User: The target is a type II toxin-antitoxin system RelE/ParE family toxin from Embleya hyalina.

Target sequence: MSYAVAYAPAAEVELRRLGPDPLRAFERGMGVLARDPYGHGSGPARAGYEDCRDATVADVVIRYEVSKSVLRVTVVRATPSPF

Starting antibody Fv, numbered sequentially along each chain: VH: EVQLQESGPSLVKPSQTLSLTCSVTGDSVTKMLVSWIRKFPGNKLEYMGYITNGGITYYHPSLKSRISITRDTSKNQYYLQLNSVTTEDTATYYCASSKSHVWGAGTTVTVSS VL: DIVLTQSPATLSVTPGDSVSLSCRASQSVSNNLHWYQQKSHESPRLLIKYASKLLSGIPSRFSGSGSGTDFTLSINSVETEDFGMYFCQQNSLDTVTFGGGTKLEIK

In silico complex, binder last:
Amino acid sequence: MSYAVAYAPAAEVELRRLGPDPLRAFERGMGVLARDPYGHGSGPARAGYEDCRDATVADVVIRYEVSKSVLRVTVVRATPSPF
Amino acid sequence: EVQLQESGPSLVKPSQTLSLTCSVTGDSVTKMLVSWIRKFPGNKLEYMGYITNGGITYYHPSLKSRISITRDTSKNQYYLQLNSVTTEDTATYYCASSKSHVWGAGTTVTVSS
Amino acid sequence: DIVLTQSPATLSVTPGDSVSLSCRASQSVSNNLHWYQQKSHESPRLLIKYASKLLSGIPSRFSGSGSGTDFTLSINSVETEDFGMYFCQQNSLDTVTFGGGTKLEIK
């Protein structure tokens, strides 16, 4: 029903630096993304690579990979958004 | 509402360090980040970098060797230092809040002998 | 490094005309493209965030469209207060950059 969320080591390091309030908001937003990883507000990181995606979740810009066969979203990069 | 105000010298000599202060007031002070942006003569904008409330910094790669962005949370002040300035650093410098999308009025800095 | 190319550099119009301003990214920025207005002697003002989301207080004659690499800011029935510079801005994982701007001026 919903995709499982995993984090690459680089993304874990970046996310641990956010602090508790931004991290909690980010985790809630990832729950929403995991229900529809191709939804509005996301798009391919490069043309023709539809399973490698960029999005902004709770003021954090992320790059993530969708593994449809195992229902997994893997966040590979995360960085605070100036917006 | 959130207000931002830049302050610092209007004239700096080449090779010196440019130091600016951004003072932030208002109940809606952002908890994500404060940005520094500059506008060159000729109306070109450059995003210089940011600092988050938790102290994470980002610097534009072209400035990374010369720039430092810091803050004092007790004073709601944010600081820009740019080392080894040249005349090419002459610009209007702005600070901006991410959450409220409010910019300061800007402060013009001229780098000249 | 993501380059934003705005065209045209200058757009001369009569009040009442409708116009479109282009911003093209050298690689996909998804919807992380934002539009600013800067009038003479003023700070930039955010008009549209995330390609198409109009900020509160901005007149409805402004709209934005696009995703990926090609983005458009549209102004229906330009008013005299709309003349000035328009910039696009992207925020990616690695950089934040601005386009070179489009000057909207009276014909």
């Amino acid at each position: 029903m919903s995709y499982a969320v995993a984090y690459a080591p680089a993304a874990e390091v970046e996310l641990r630096r956010l602090g508790p309030d931004p991290l909690r908001a980010f985790e809630r937003g990832m729950g929403v993304l995991a229900r529809d990883p191709y939804g509005h507000g996301s798009g391919p990181a490069r043309a023709g690579y539809e399973d490698c995606r960029d999005a902004t979740v709770a003021d954090v810009v992320i790059r993530y990979e969708v593994s449809k066969s195992v229902l997994r979203v893997t966040v590979v990069r995360a960085t605070p958004s100036p917006f | 509402e959130v207000q931002l105000q830049e302050s610092g010298p209007s004239l700096v000599k080449p090779s010196q360090t440019l130091s600016l202060t951004c003072s932030v007031t208002g109940d809606s002070v952002t908890k994500m980040l404060v940005s520094w942006i500059r506008k060159f003569p000729g109306n070109k904008l450059e995003y210089m970098g940011y600092i988050t409330n938790g102290g994470i910094t980002y610097y534009h790669p072209s400035l990374k060797s010369r720039i430092s962005i810091t803050r004092d949370t007790s004073k709601n002040q944010y600081y820009l230092q740019l080392n080894s300035v040249t005349t090419e650093d002459t610009a209007t410098y702005y600070c901006a809040s991410s959450k409220s999308h409010v910019w300061g009025a800007g402060t013009t800095v001229t780098v000249s002998s | 490094d993501i380059v934003l190319t705005q065209s045209p550099a200058t757009l001369s119009v009569t009040p009442g005309d409708s116009v479109s301003l282009s911003c093209r990214a050298s690689q996909s920025v998804s919807n992380n493209l934002h539009w600013y207005q800067q009038k003479s002697h003023e700070s930039p003002r955010l008009l549209i965030k995330y390609a198409s989301k109009l900020l509160s207080g901005i007149p409805s004659r402004f709209s934005g469209s696009g995703s990926g690499t090609d983005f458009t800011l549209s102004i229906n029935s330009v008013e005299t207060e709309d003349f000035g510079m328009y910039f696009c801005q992207q925020n990616s994982l690695d950089t934040v950059t601005f386009g070179g701007g489009t000057k909207l001026e009276i014909k």

Advisor: All the structures and binding effects discussed here are computed, not measured.

User: The first round is VL S28L/L93S/D94Y. Is predicted binding stronger or weaker?

Advisor: Weaker, so the starting design remains the running best. In that design, VL S28 in CDR-L1 grazes target P44 and A45. In CDR-L3, L93 lies against target V61, I62, R63 and R77, and D94 forms a salt bridge with R77. The variant cannot be placed reliably on the target, so its contacts are unknown. Losing a hydrophobic side chain and a neighbouring charge pair is a plausible cause, but the replacements cannot be judged separately.

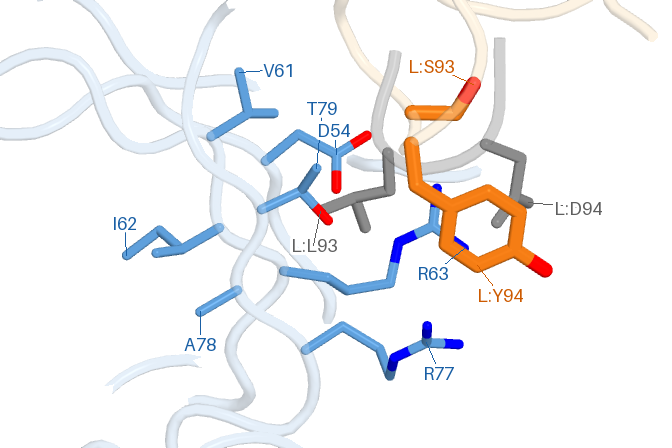
VL L93S/D94Y near target V61, I62, R63 and R77, with old side chains gray, new ones orange and target residues blue. Dashes in these pictures mark polar contacts in a single prediction; the text follows the consensus of the predictions, so the two can differ.

User: Tighter or looser binding after VL L93F?

Advisor: Neither, really, in the prediction, and leucine stays. The phenylalanine ring covers the same target residues and also reaches A78 and T79, while VL L46 loses touch with target F83. The wider coverage brings no evident benefit.

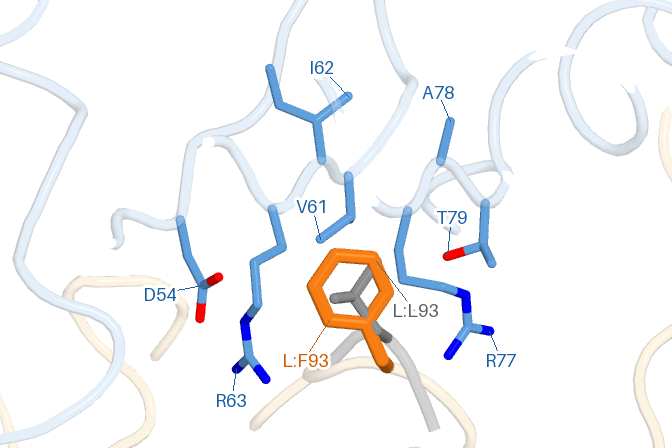
VL L93F beside target V61, I62, R63 and R77 to T79.

User: Is VL N91V better, worse or the same as the running best for binding?

Advisor: Better, as predicted, and it is carried forward. VL N91 in CDR-L3 hydrogen-bonds to target S81 and touches P82. Valine gives up that bond but meets both P82 and F83.

The surroundings shift too. VH S35 gains a hydrogen bond to the target P82 backbone and, along with VH I37, contacts F83. Meanwhile VH T52 leaves target P80, VL H34 leaves F83, and VL S30 loses its bond to the G43 backbone. A nonpolar side chain probably helps seat the target's proline and phenylalanine between VH and VL.

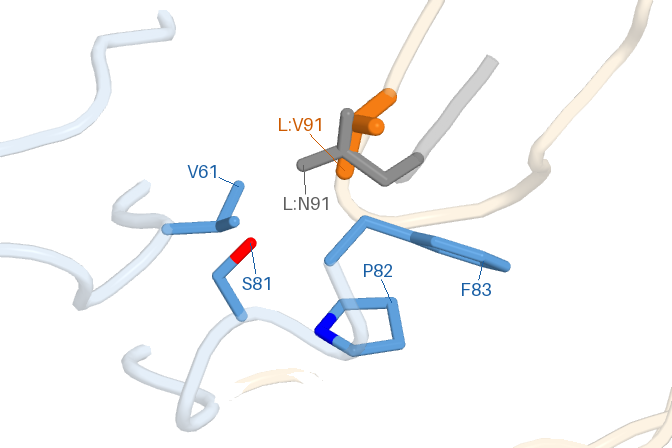
VL N91V beside target S81, P82 and F83.

User: After VH Y58Q with VL S28L/K49N, how well does this binder bind?

Advisor: Probably better than before, by the prediction, and this becomes the running best. VL S28 has no steady contact at this stage, whereas leucine reaches target P44 and A47, a loop with nonpolar surface to offer. The other replacements give up contact: VH Y58 in CDR-H2 rests on target T79, which glutamine only brushes, and the VL framework residue K49 loses its salt bridge with target D59. The leucine is a plausible source of the gain, though this round does not isolate it.

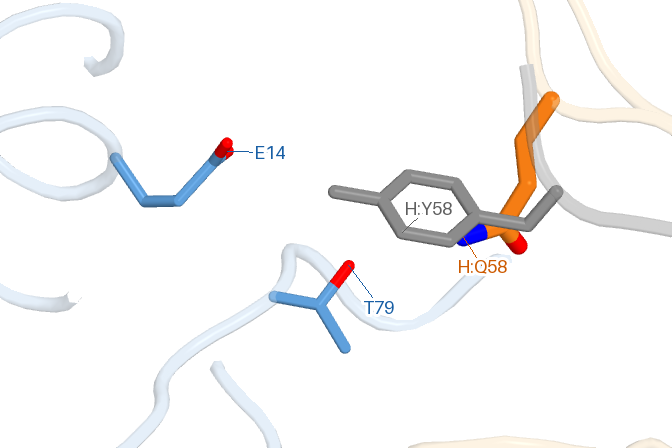
VH Y58Q near target E14 and T79.

User: If the binder carried VH S35R with VL L28P/V96T, would its binding get stronger?

Advisor: No, it is expected to stay about the same, and the set is not kept. In CDR-H1, VH R35 preserves serine's bond to the target P82 backbone but not its contact with F83. VL P28 touches target R46 instead of P44 and A47. In CDR-L3, the more polar VL T96 lacks valine's contact with F83.

Target F83 also trades VH I37, VH Y47 and VL Q89 for VH H101, VL H34 and VL L46. Its new partners may roughly compensate for the old ones.

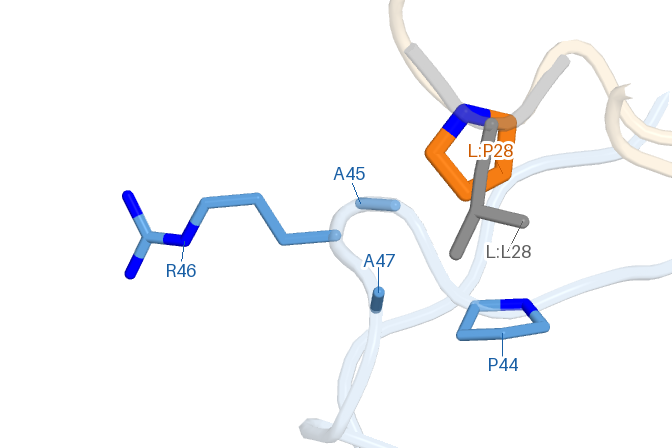
VL L28P beside the target loop from P44 to A47.

User: Pick the word for predicted binding with VH Y50R/S98N: stronger or weaker?

Advisor: Stronger, and both replacements enter the running best. VH R50 in CDR-H2 retains tyrosine's contact with target P82 and adds a hydrogen bond to T79. VH N98 in CDR-H3 touches target F83, as serine does, and adds a bond to the S81 backbone. Longer polar side chains seem to suit this stretch, though either replacement could account for the gain.

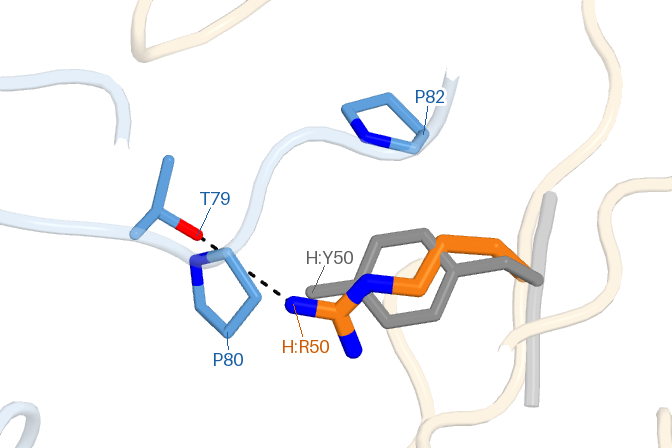
VH Y50R beside target T79, P80 and P82.

User: Tighter or looser after VL L28Y/Q89M/V91A?

Advisor: Much looser, according to the prediction, so the running best stands. VL L28 now lies against target R46 and A47, and tyrosine shifts to P44 and A47. In CDR-L3, VL M89 touches target F83 just as glutamine does, but A91 reaches only P82, losing valine's contact with F83.

VH S35 also loses its hold on target P82 and F83, and VH R50 leaves P82, although VH N53 gains a bond to the L18 backbone. Alanine may leave the pocket around F83 underfilled, but the other replacements could share the blame.

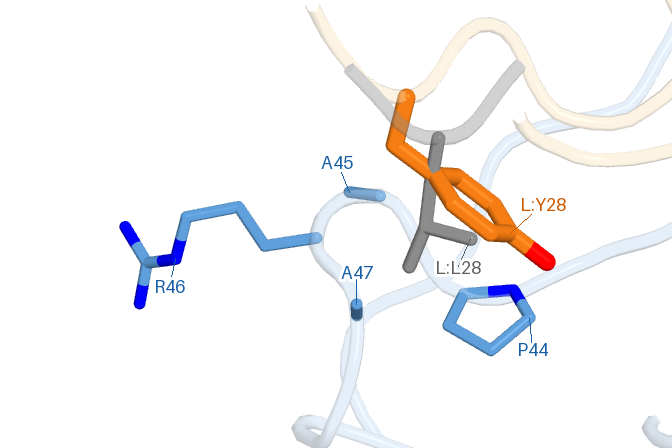
VL L28Y beside target P44, A45, R46 and A47.

User: Is VH N98S better, worse or the same as the running best?

Advisor: The same, as far as predicted binding goes, so N98 stays. Restoring serine removes the hydrogen bond to the target S81 backbone and preserves the contact with F83. That bond therefore seems to matter little, which points to VH Y50R as the more useful half of the earlier pair.

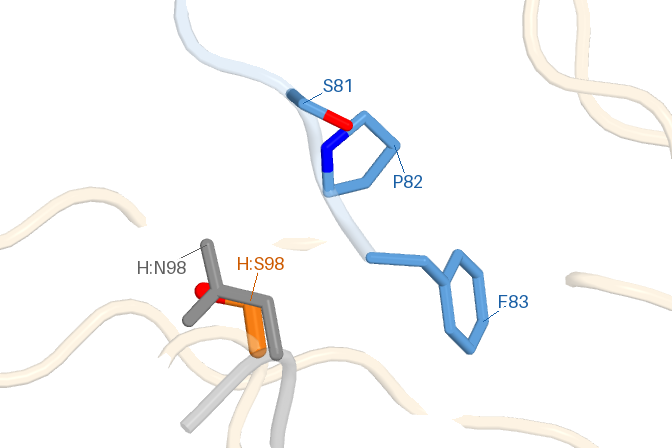
VH N98S beside target S81, P82 and F83.

User: How well does the binder bind after VL N49K?

Advisor: Probably better than before, in the model, so the original lysine returns to the running best. VL N49 has no lasting contact with the target. Lysine hydrogen-bonds to the backbone of target F83, rather than forming its earlier salt bridge with D59, and VH N53 gains a bond to the target L18 backbone. Lysine's reach and positive charge may both help here. This suggests that the earlier set containing K49N succeeded despite that replacement.

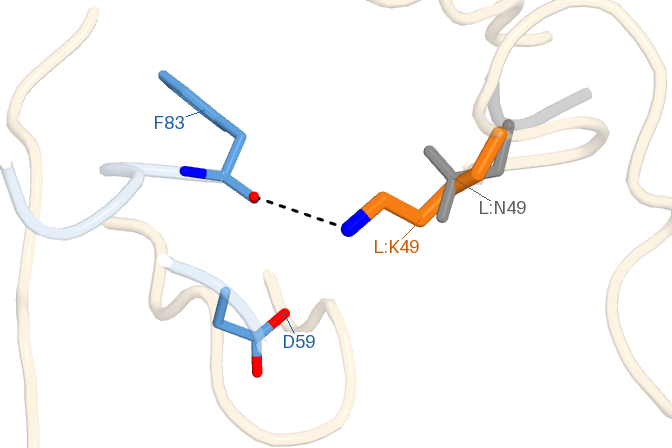
VL N49K near target D59 and F83.

User: If the binder carried VH I56F, would binding get stronger?

Advisor: No, predicted binding stays about level, and isoleucine remains. VH I56 in CDR-H2 only skims R17, on a target helix, while phenylalanine settles against it. Aromatic rings can pair well with arginine, but this contact appears to add little.

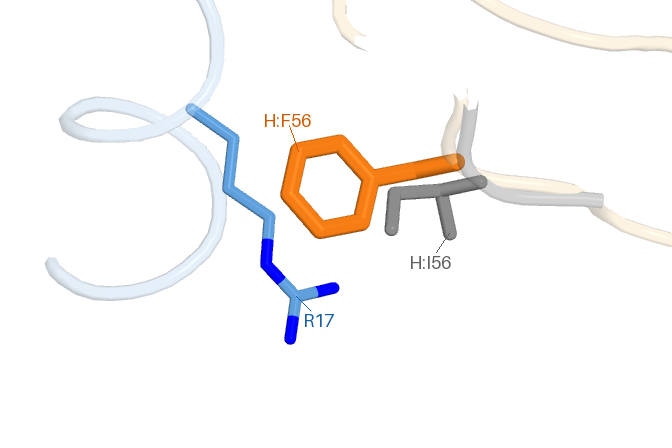
VH I56F beside target R17.

User: With VL L93F on the present running best, is predicted binding stronger or weaker?

Advisor: Weaker, and it is dropped. VL L93 now reaches target A78 as well as V61, I62, R63 and R77. Phenylalanine trades A78 for T79. The same replacement is neutral in the starting design, where leucine has no A78 contact to lose, so the cost may depend on how closely leucine already fits these strands.

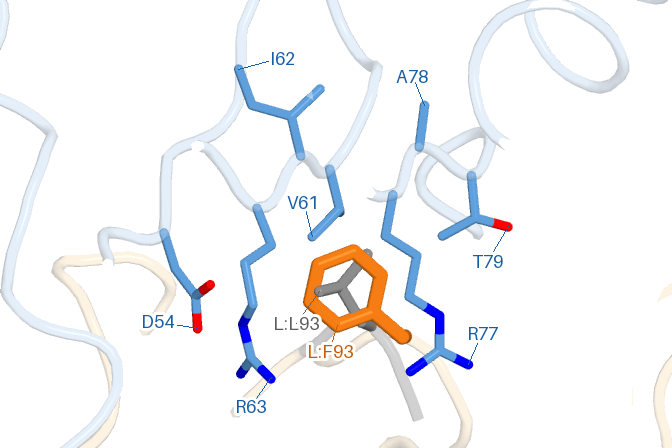
VL L93F against target V61, I62, R63 and R77 to T79.

User: And VL L93I: tighter or looser?

Advisor: Looser, the prediction says, so leucine stays. Isoleucine keeps target V61, I62 and R77 and picks up T79, but loses R63 and A78. Elsewhere, VL Y50 gains a hydrogen bond to target D59, and VH N53 loses its bond to L18. These side chains are equal in size and both hydrophobic, so shape is the likely issue: isoleucine branches closer to the backbone.

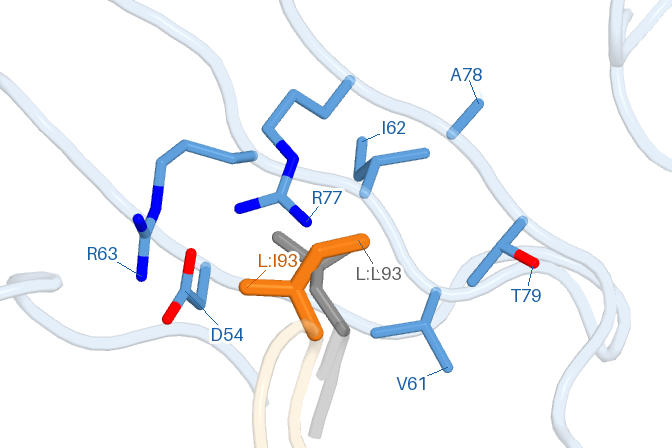
VL L93I among target V61, I62, R63 and R77 to T79.

User: Is VL L28N better, worse or the same for binding than the running best?

Advisor: Predicted to be worse, and it is not kept. Leucine rests against target R46 and A47, while the polar asparagine finds no stable partner. VH S35 loses its bond to target P82, and VL L93 leaves A78. VH N53 moves its backbone bond from target L18 to R17, and VL S30 and Y50 gain contacts with S42 and D59, respectively. The result supports a role for nonpolar contact at VL 28, perhaps in steadying the wider interface.

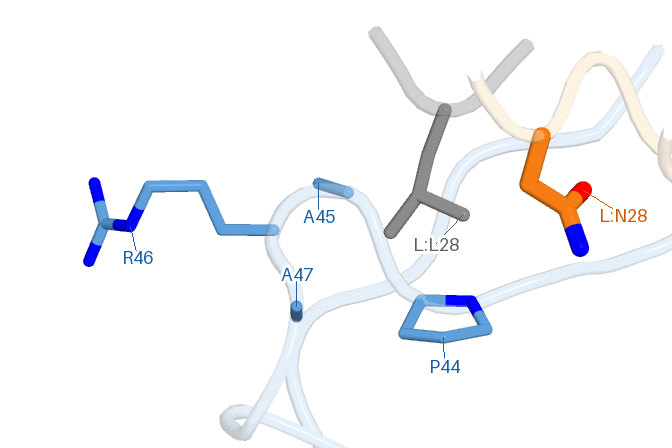
VL L28N beside the target loop from P44 to A47.

User: After VL S30A, how well does it bind?

Advisor: Probably better than before, going by the prediction, and this is the new running best. VL S30 in CDR-L1 makes only glancing contact with target S42, G43 and D54. Alanine sits snugly against D54. Serine no longer has its starting hydrogen bond to G43, so removing a poorly satisfied hydroxyl may let the surfaces meet more easily.

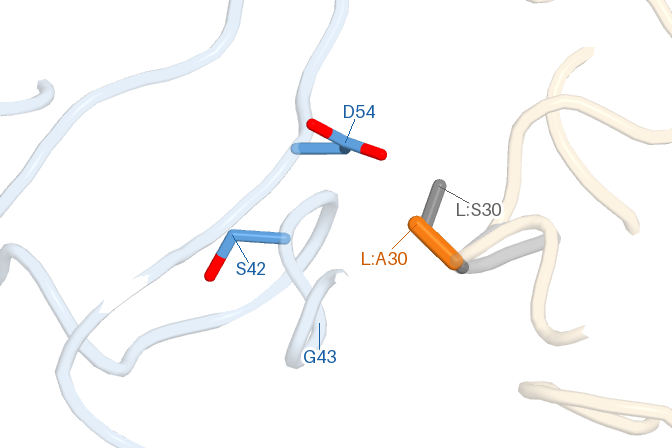
VL S30A near target S42, G43 and D54.

User: If the binder carried VL L93E, would its binding get stronger?

Advisor: No, it is predicted to weaken instead, and leucine is retained. Glutamate holds none of leucine's contacts with target V61, I62, R63, R77 and A78. The arginines might look inviting for an acid, but no stable salt bridge forms. This spot seems to want nonpolar contact, including with the arginines' hydrocarbon stems.

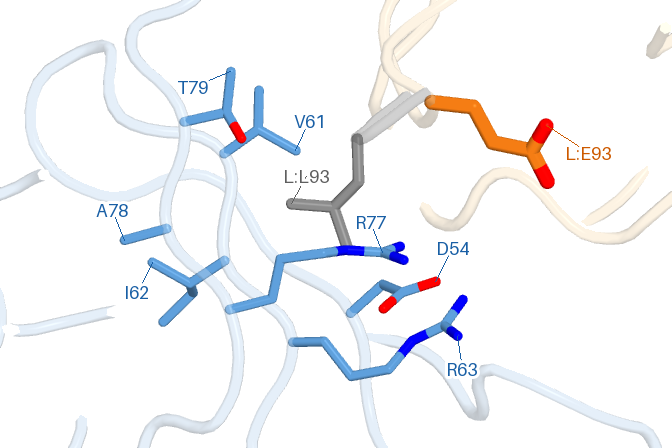
VL L93E near target V61, I62, R63, R77 and A78.

User: Stronger or weaker predicted binding with VL D94E?

Advisor: Neither; about equal, so D94 stays. Both acids form the salt bridge with target R77. Its flexible side chain can probably accommodate either length.

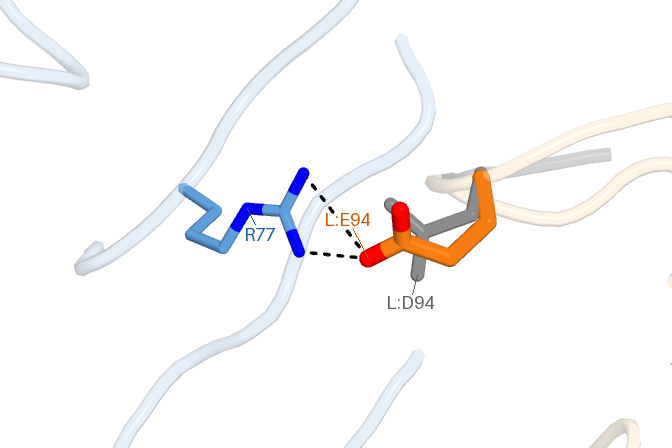
VL D94E beside target R77.

User: Tighter or looser after VH L33I?

Advisor: Neither, really, as modelled, and L33 stays. Both side chains touch target P80 and P82 from CDR-H1, so this site seems to accept either shape. The variant does lose the VH S35 bond and the VH Y47 contact to target P82, along with the VH N53 bond to L18. The contacts do not explain why those losses carry no clear cost.

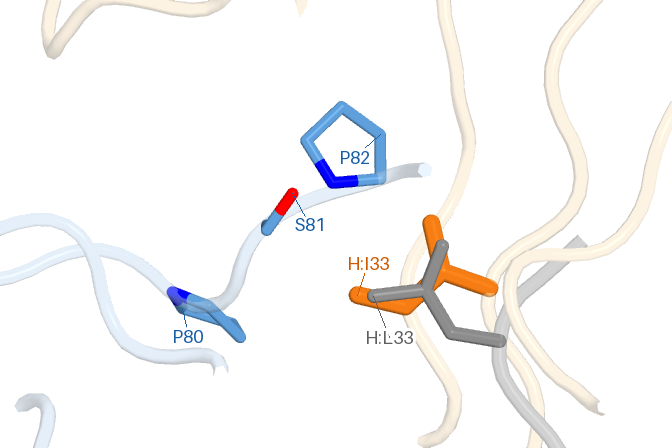
VH L33I beside target P80, S81 and P82.

User: Is VH N98V better, worse or the same as the running best?

Advisor: The same in predicted binding, so it is not adopted. Valine gives up the bond to the target S81 backbone, keeps F83 and adds P82, while VL A30 gains contact with target G43. Serine, asparagine and valine all touch F83 and fare alike, suggesting that VH 98 tolerates modest side chains, polar or not.

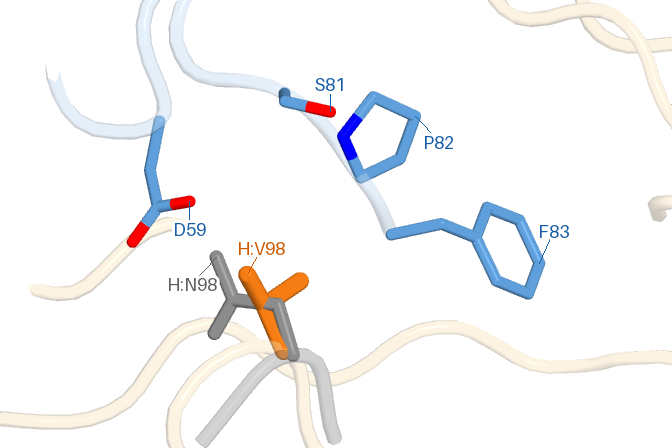
VH N98V beside target S81, P82 and F83.

User: Which design comes out best overall, and what does this target want from a binder?

Advisor: The best carries VH Y50R/Y58Q/S98N and VL S28L/S30A/N91V. It is predicted to bind far better than the start, with a confidently modelled interface.

Its sequence is: VH: EVQLQESGPSLVKPSQTLSLTCSVTGDSVTKMLVSWIRKFPGNKLEYMGRITNGGITQYHPSLKSRISITRDTSKNQYYLQLNSVTTEDTATYYCASNKSHVWGAGTTVTVSS VL: DIVLTQSPATLSVTPGDSVSLSCRASQLVANNLHWYQQKSHESPRLLIKYASKLLSGIPSRFSGSGSGTDFTLSINSVETEDFGMYFCQQVSLDTVTFGGGTKLEIK

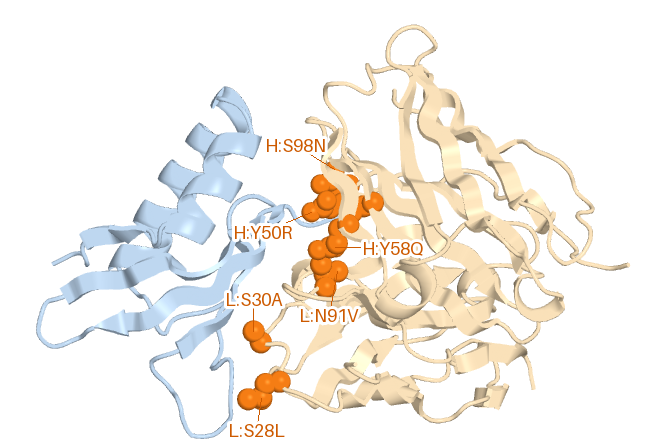
The final complex, with the target pale blue, the binder pale orange and side chains that differ from the start as orange spheres.

The predictions favor a largely nonpolar pocket between VH and VL for target P82 and F83. VL Q89, V91 and V96 and VH L33, S35, I37, Y47, R50, N98 and W103 line it. Valine is preferred to asparagine at VL 91, and arginine appears useful at VH 50. Lysine is favored nearby at VL 49, although its bond to F83, like that of R50 to T79, is not a steady feature of the final model.

On the target strands, the predictions favor leucine at VL 93, against V61, I62, R63, R77 and A78, with an acid at VL 94 paired to R77. In CDR-L1 they favor leucine at VL 28 against target R46 and A47, and a small alanine at VL 30 against D54. VL N32 and Y50 hold target T56, though neither is tested.

They argue against phenylalanine, isoleucine or glutamate at VL 93, asparagine at VL 28 or 49, and the VL L28Y/Q89M/V91A and S28L/L93S/D94Y combinations. The replacements tried at VH 33, 56 and 98 change little, so an added contact alone is no reason to expect tighter binding.